# Side-chain swaps in a minibinder against a bacterial reductase

Target, bacterial UDP-N-acetylenolpyruvoylglucosamine reductase: MNPSGGYKYAGKSKHQPKPEITPNAGSFFKNPVVDKEKFSALKEKYPEIIAYQTEDESFKIAAGWMIDYLGWKGKTHGGAAVHEKQALVLVNKNNATGKDVVELAKRIQQSVNEVFGVELEFEVNMIGT

Starting binder, 63 residues in two helices: QSESEEYFEIFLIQAQNLMNEFISRLRYIKSLSGEEREKQLKNAIKFFGYEFESLFEFFLEYL

The site centred on target A51, Y52, Q53, K60 and I61, all in strands, together with loop residues I50 and A62 and helical G64 and W65. Target loops bearing A25, N31, H83 and Q86 extended the surface. All structures and binding outcomes here were computed, and none was tested by experiment.

Each step applied one or two swaps to the template, meaning the best design up to that point.

## The target strands and the helices facing them

Step 1 introduced F47Y in helix 2, where the phenylalanine lay against target I50, A51, Y52, K60 and A62. The variant showed essentially no change in predicted affinity and was not retained. The tyrosine kept that packing and added a hydrogen bond to target N31. The site apparently accommodated either ring, with little net return on the hydroxyl.

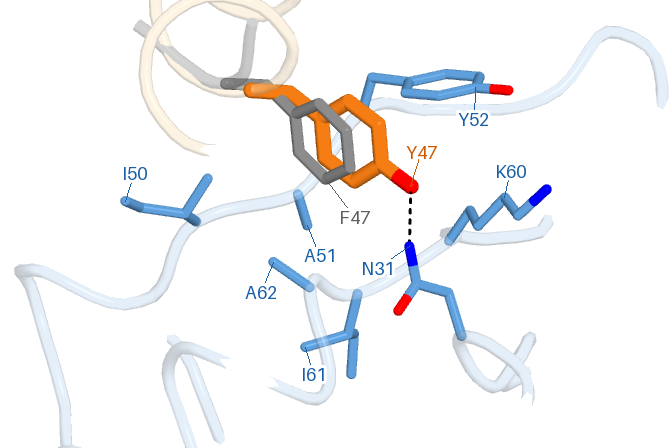
F47Y beside target N31, I50, Y52 and A62, with the old side chain in gray, the new one in orange and target residues in blue. The close-ups each come from a single predicted structure, whose polar contacts are dashed; the discussion ignores those that don't recur across predictions.

Step 2 made the swap R25Q in helix 1. The arginine had rested on target Y52 and hydrogen-bonded to the backbone of target Q53. Predicted affinity was raised, and this design became the template. Glutamine preserved both interactions, while in the shifted pose binder F47 reached target I61 and binder F58 left target H83. A shorter, neutral side chain may have made the same bond at less cost in flexibility.

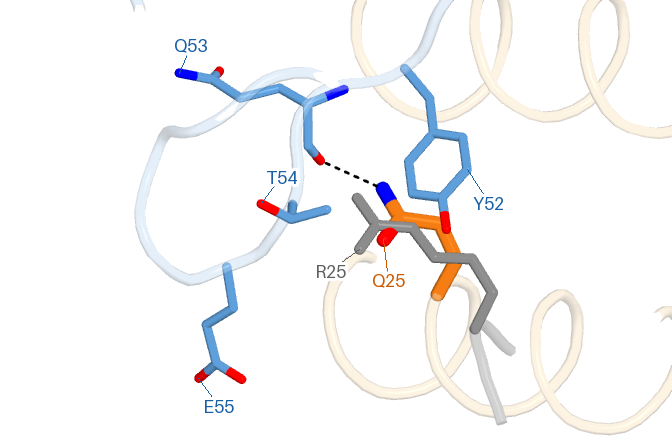
R25Q with target Y52, Q53, T54 and E55.

Step 3 tested E38T at a helix 2 position with no lasting target contact. The swap seemed neutral for modelled binding and was set aside. Threonine also stayed clear of the target, which probably accounted for the indifference.

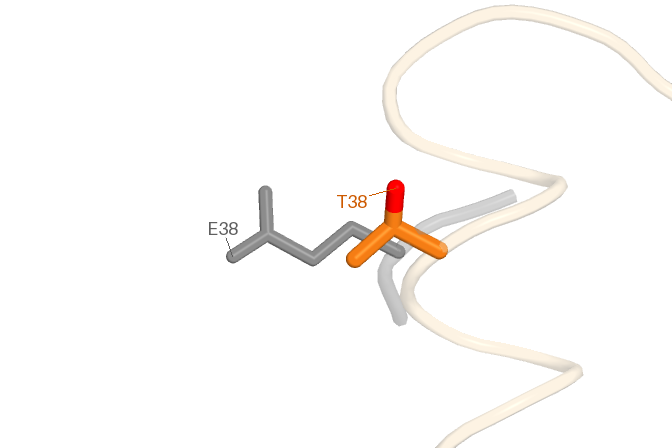
E38T, with no target residue near enough to be shown.

In step 4, N43K replaced a helix 2 asparagine that only grazed target A51. The computed verdict was a loss, so the template stood. Lysine made the same marginal contact, leaving the result unexplained, although positive charge may have been unwelcome on a surface carrying target K43 and K60.

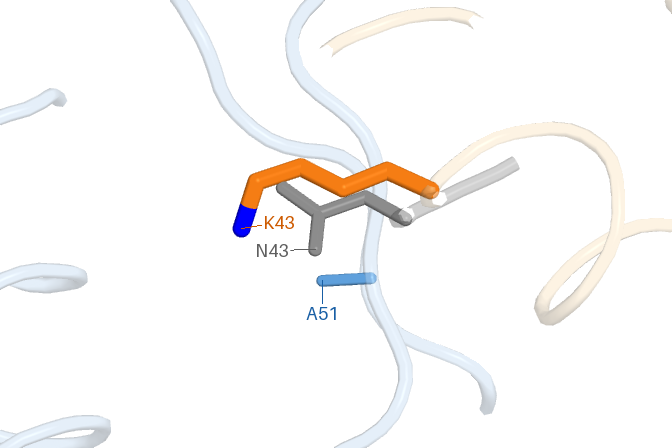
N43K next to target A51.

Step 5 combined N43H with F47L. Binder N43 had skimmed target A51, and binder F47 had been seated among target I50, A51, Y52, K60, I61 and A62. The pair was predicted to be highly detrimental to binding and was discarded. No reliable placement of the binder emerged, so new contacts could not be assigned. Loss of the broad aromatic ring was a plausible cause, but the histidine could have contributed.

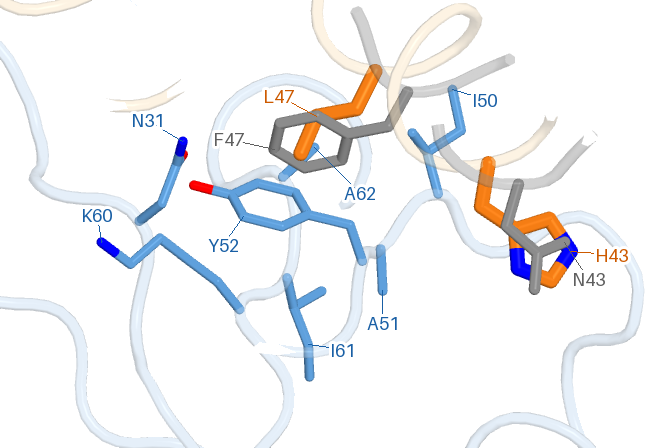
F47L and N43H at the target surface formed by N31, I50, A51, Y52 and A62.

Step 6 paired Q25M with F48Y. Both original residues touched target Y52, and the glutamine also bonded to the target Q53 backbone. The binder bearing these swaps was expected to hold the target far less well than the template, and was dropped. Methionine still lay on target Y52, but its side chain could not form the backbone bond. Binder Y48 hydrogen-bonded to target Y52, while binder E21 lost its bond and packing there. Either disruption could have outweighed the new contacts made by binder Q40 and N43.

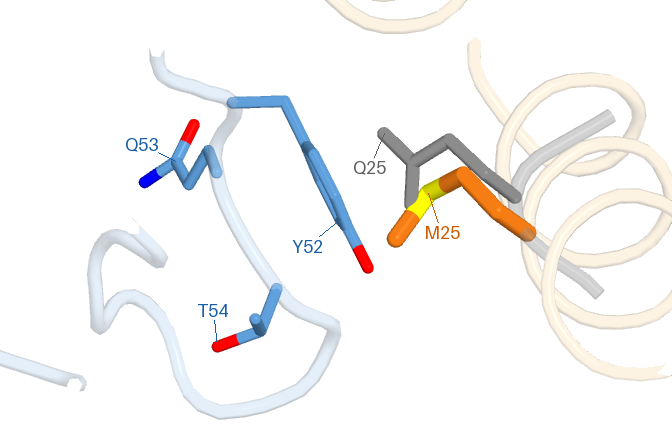
Q25M with target Y52, Q53 and T54.

## The loop-facing ends of the helices

Step 7 placed E3I near the start of helix 1, where the glutamate brushed target G11. Computed affinity was about unchanged, and the swap was not kept. Isoleucine found no stable partner, although binder I10 met target I127 as the pose moved. The position was probably too peripheral for added hydrophobicity to matter.

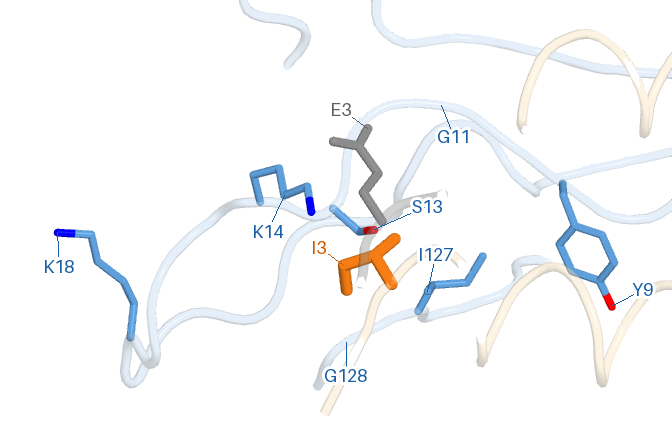
E3I near target Y9, G11, K14 and I127.

Step 8 brought together I10E in helix 1 and F58T in helix 2. In the template, the isoleucine had no persistent contact and the phenylalanine leaned on target V89. Predicted affinity rose, and both swaps were carried forward. Binder E10 lightly touched target K8, and binder T58 packed against both target A25 and V89. Binder Y7 also reached target A25, though binder E21 lost its packing on target Y52. The smaller threonine may have let the helices settle against the loop, or glutamate may have suited the nearby lysine, but the effects could not be separated.

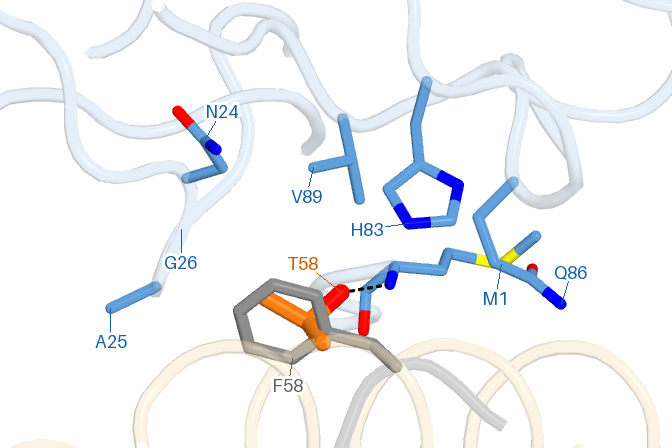
F58T among target A25, H83, Q86 and V89.

Step 9 examined F8N, at a helix 1 residue that did not steadily engage the target. Modelled binding appeared unaffected, and the template was unchanged. Asparagine likewise made no regular contact, suggesting that the ring had offered the interface little. The salt bridge from binder K46 to target E48 disappeared without evident cost.

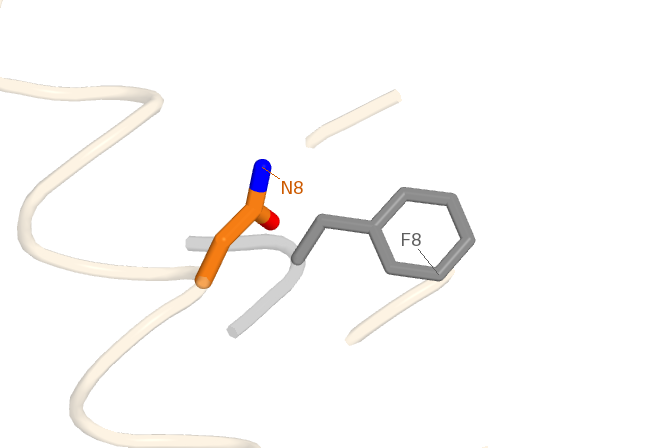
F8N, with no target residue in drawing range.

Step 10 reversed two charges with E10R and E51K. Binder E10 had been at the edge of target K8, and binder E51, in helix 2, had hydrogen-bonded to target N31. The prediction was a loss, and neither swap was adopted. The arginine sat near the like charge of target K8, the lysine only glanced off target S27, N31 and L88, and binder Y7 left target A25. Repulsion, the missing hydrogen bond or both could have been responsible.

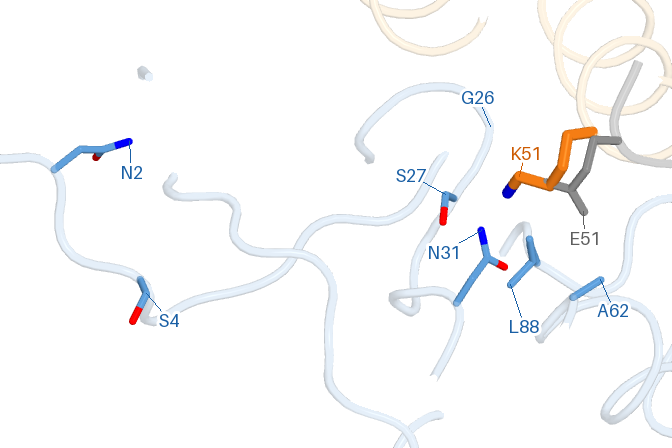
E51K with target S27, N31, A62 and L88.

Step 11 applied E61Y near the end of helix 2, where the glutamate packed against target H83 and hydrogen-bonded to it. This was predicted to be neutral for binding and was not taken further. Tyrosine retained only the packing, so the bond was either of modest value or offset by the ring's surface.

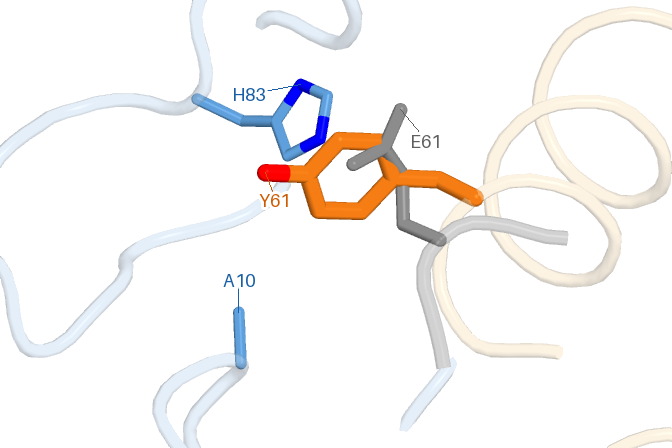
E61Y with target H83 and A10.

Step 12 joined E3D to E10R, replacing glutamates that made faint contact with target K12 and K8, respectively. This binder was expected to bind about as well as the template, which remained in place. Binder D3 had no settled contact, binder R10 bonded to the backbone of target P23, and binder T58 gained target Q86. Arginine was thus tolerable at position 10, which pointed toward E51K as the likelier liability in step 10, though the poses differed.

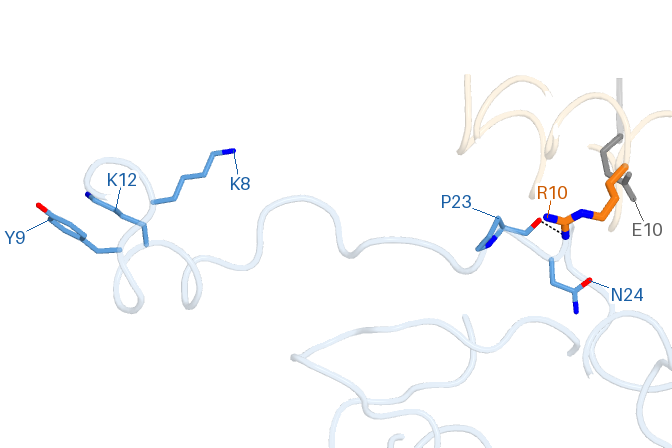
E10R near target K8, P23 and N24.

## Helix 2 along the target surface

Step 13 comprised N43D and K46R. Binder N43 had scarcely reached target A51, while binder K46 formed a salt bridge with target E48 and lay on target I50. The variant gained predicted affinity and became the template. Aspartate packed against target Y52. Arginine kept the lysine's interactions and added a hydrogen bond to the target E48 backbone, despite lying near the positive target K43. Binder E10 also came to rest on target N24. Arginine's branched head can serve several acceptors at once, and aspartate may have fitted where lysine had not, but neither swap was tested alone.

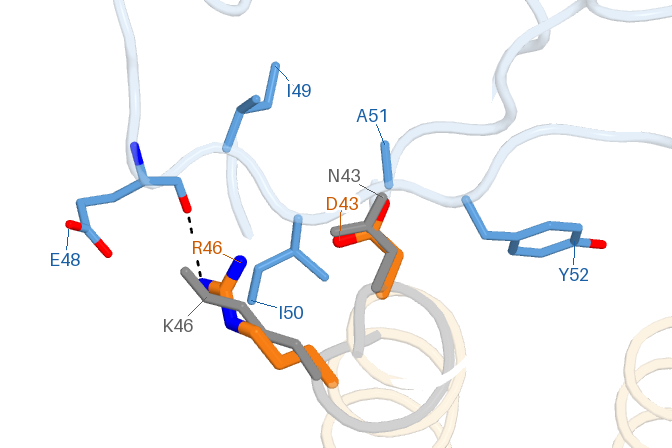
K46R and N43D along target E48, I50, A51 and Y52.

Step 14 coupled F47A with E51L. The phenylalanine had spanned target N31, I50 to Y52 and K60 to A62, and the glutamate had bonded to target N31. Predicted affinity was sharply lowered, and the pair was rejected. Alanine reached only target A51 and Y52, while leucine merely skirted target N31 and A62. New packing by binder Q40 and Y62 apparently could not compensate for losing the ring and the hydrogen bond together.

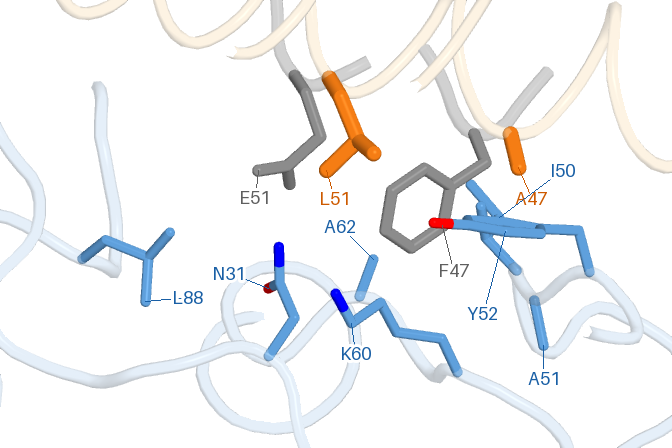
F47A and E51L with target N31, I50, A51, Y52 and A62.

Step 15 tested E36Q with F47L. Binder E36 lay at the fringe of target Q53, and binder F47 made the extensive contacts just described. The combination seemed to hurt modelled binding badly and was not retained. Glutamine remained marginal. Leucine held target I50, Y52 and A62 but lost target N31, A51, K60 and I61, and binder Y50 no longer packed on target W65. Leucine was probably too small to fill the ring's place, consistent with step 5, although it was again accompanied by another swap.

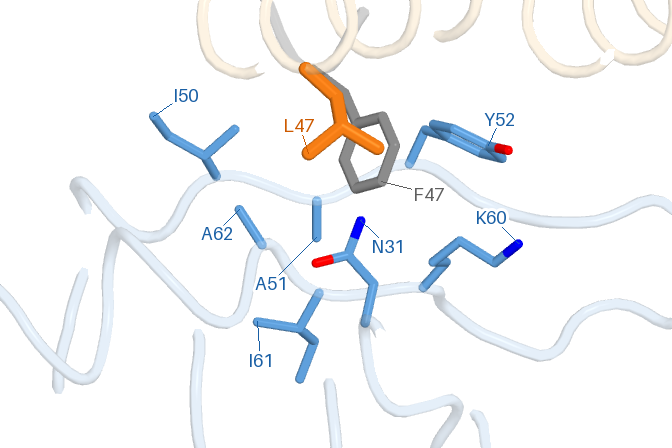
F47L with target N31, I50, Y52, K60, I61 and A62.

Step 16 introduced E21I in helix 1 and Y62D at the end of helix 2. The glutamate had hydrogen-bonded to target Y52 and formed a salt bridge with target K60, whereas the tyrosine had loosely bordered target K8, Q16, H83 and V91. The computed result was a loss, and the template was kept. Isoleucine hardly met target Y52 and aspartate had no consistent partner, though binder E57 gained a bond to target Q86. Removal of the polar links at position 21 was the more obvious explanation, but a role for Y62D could not be excluded.

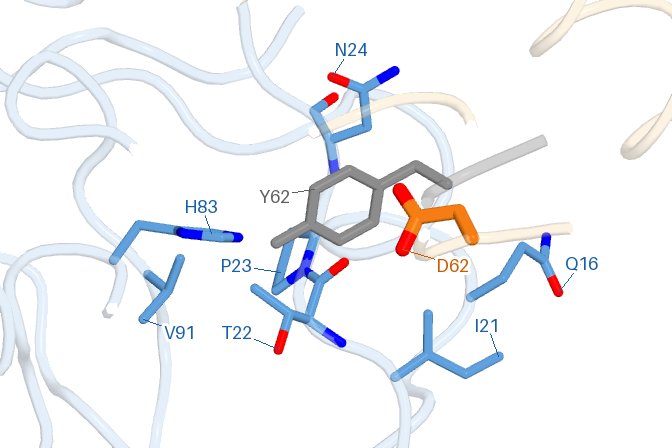
Y62D near target Q16, N24, H83 and V91.

## The resulting interface

The best design came from step 13 and carried I10E, R25Q, N43D, K46R and F58T. Its predicted binding was far better than that of the starting binder, and its interface was modelled with confidence.

Final sequence: QSESEEYFEEFLIQAQNLMNEFISQLRYIKSLSGEEREKQLKDAIRFFGYEFESLFETFLEYL

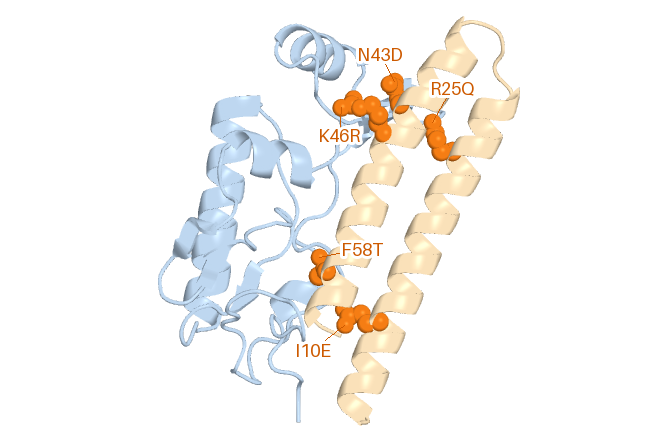
The final complex, with the target in pale blue, the binder in pale orange and side chains that differ from the start as orange spheres.

The predictions favored an aromatic ring, phenylalanine or tyrosine, at binder position 47, covering the patch around target I50, Y52 and A62. Beside it, binder F48 packed on target Y52, and binder Y50, which was never varied, bonded to the backbone of target G64 and W65. The preferred polar residues around this core were binder E21 for target Y52 and K60, binder Q25 for the target Q53 backbone, and binder E51 for target N31. Binder D43 and R46 were favored as a pair, as were E10 and the compact T58. Binder positions 3, 8, 38 and 61 tolerated the swaps tried.

The predictions argued against lysine at binder position 43. From paired swaps only, they also argued against shrinking position 47 to leucine or alanine and against removing the hydrogen-bonding groups at positions 21, 25 and 51.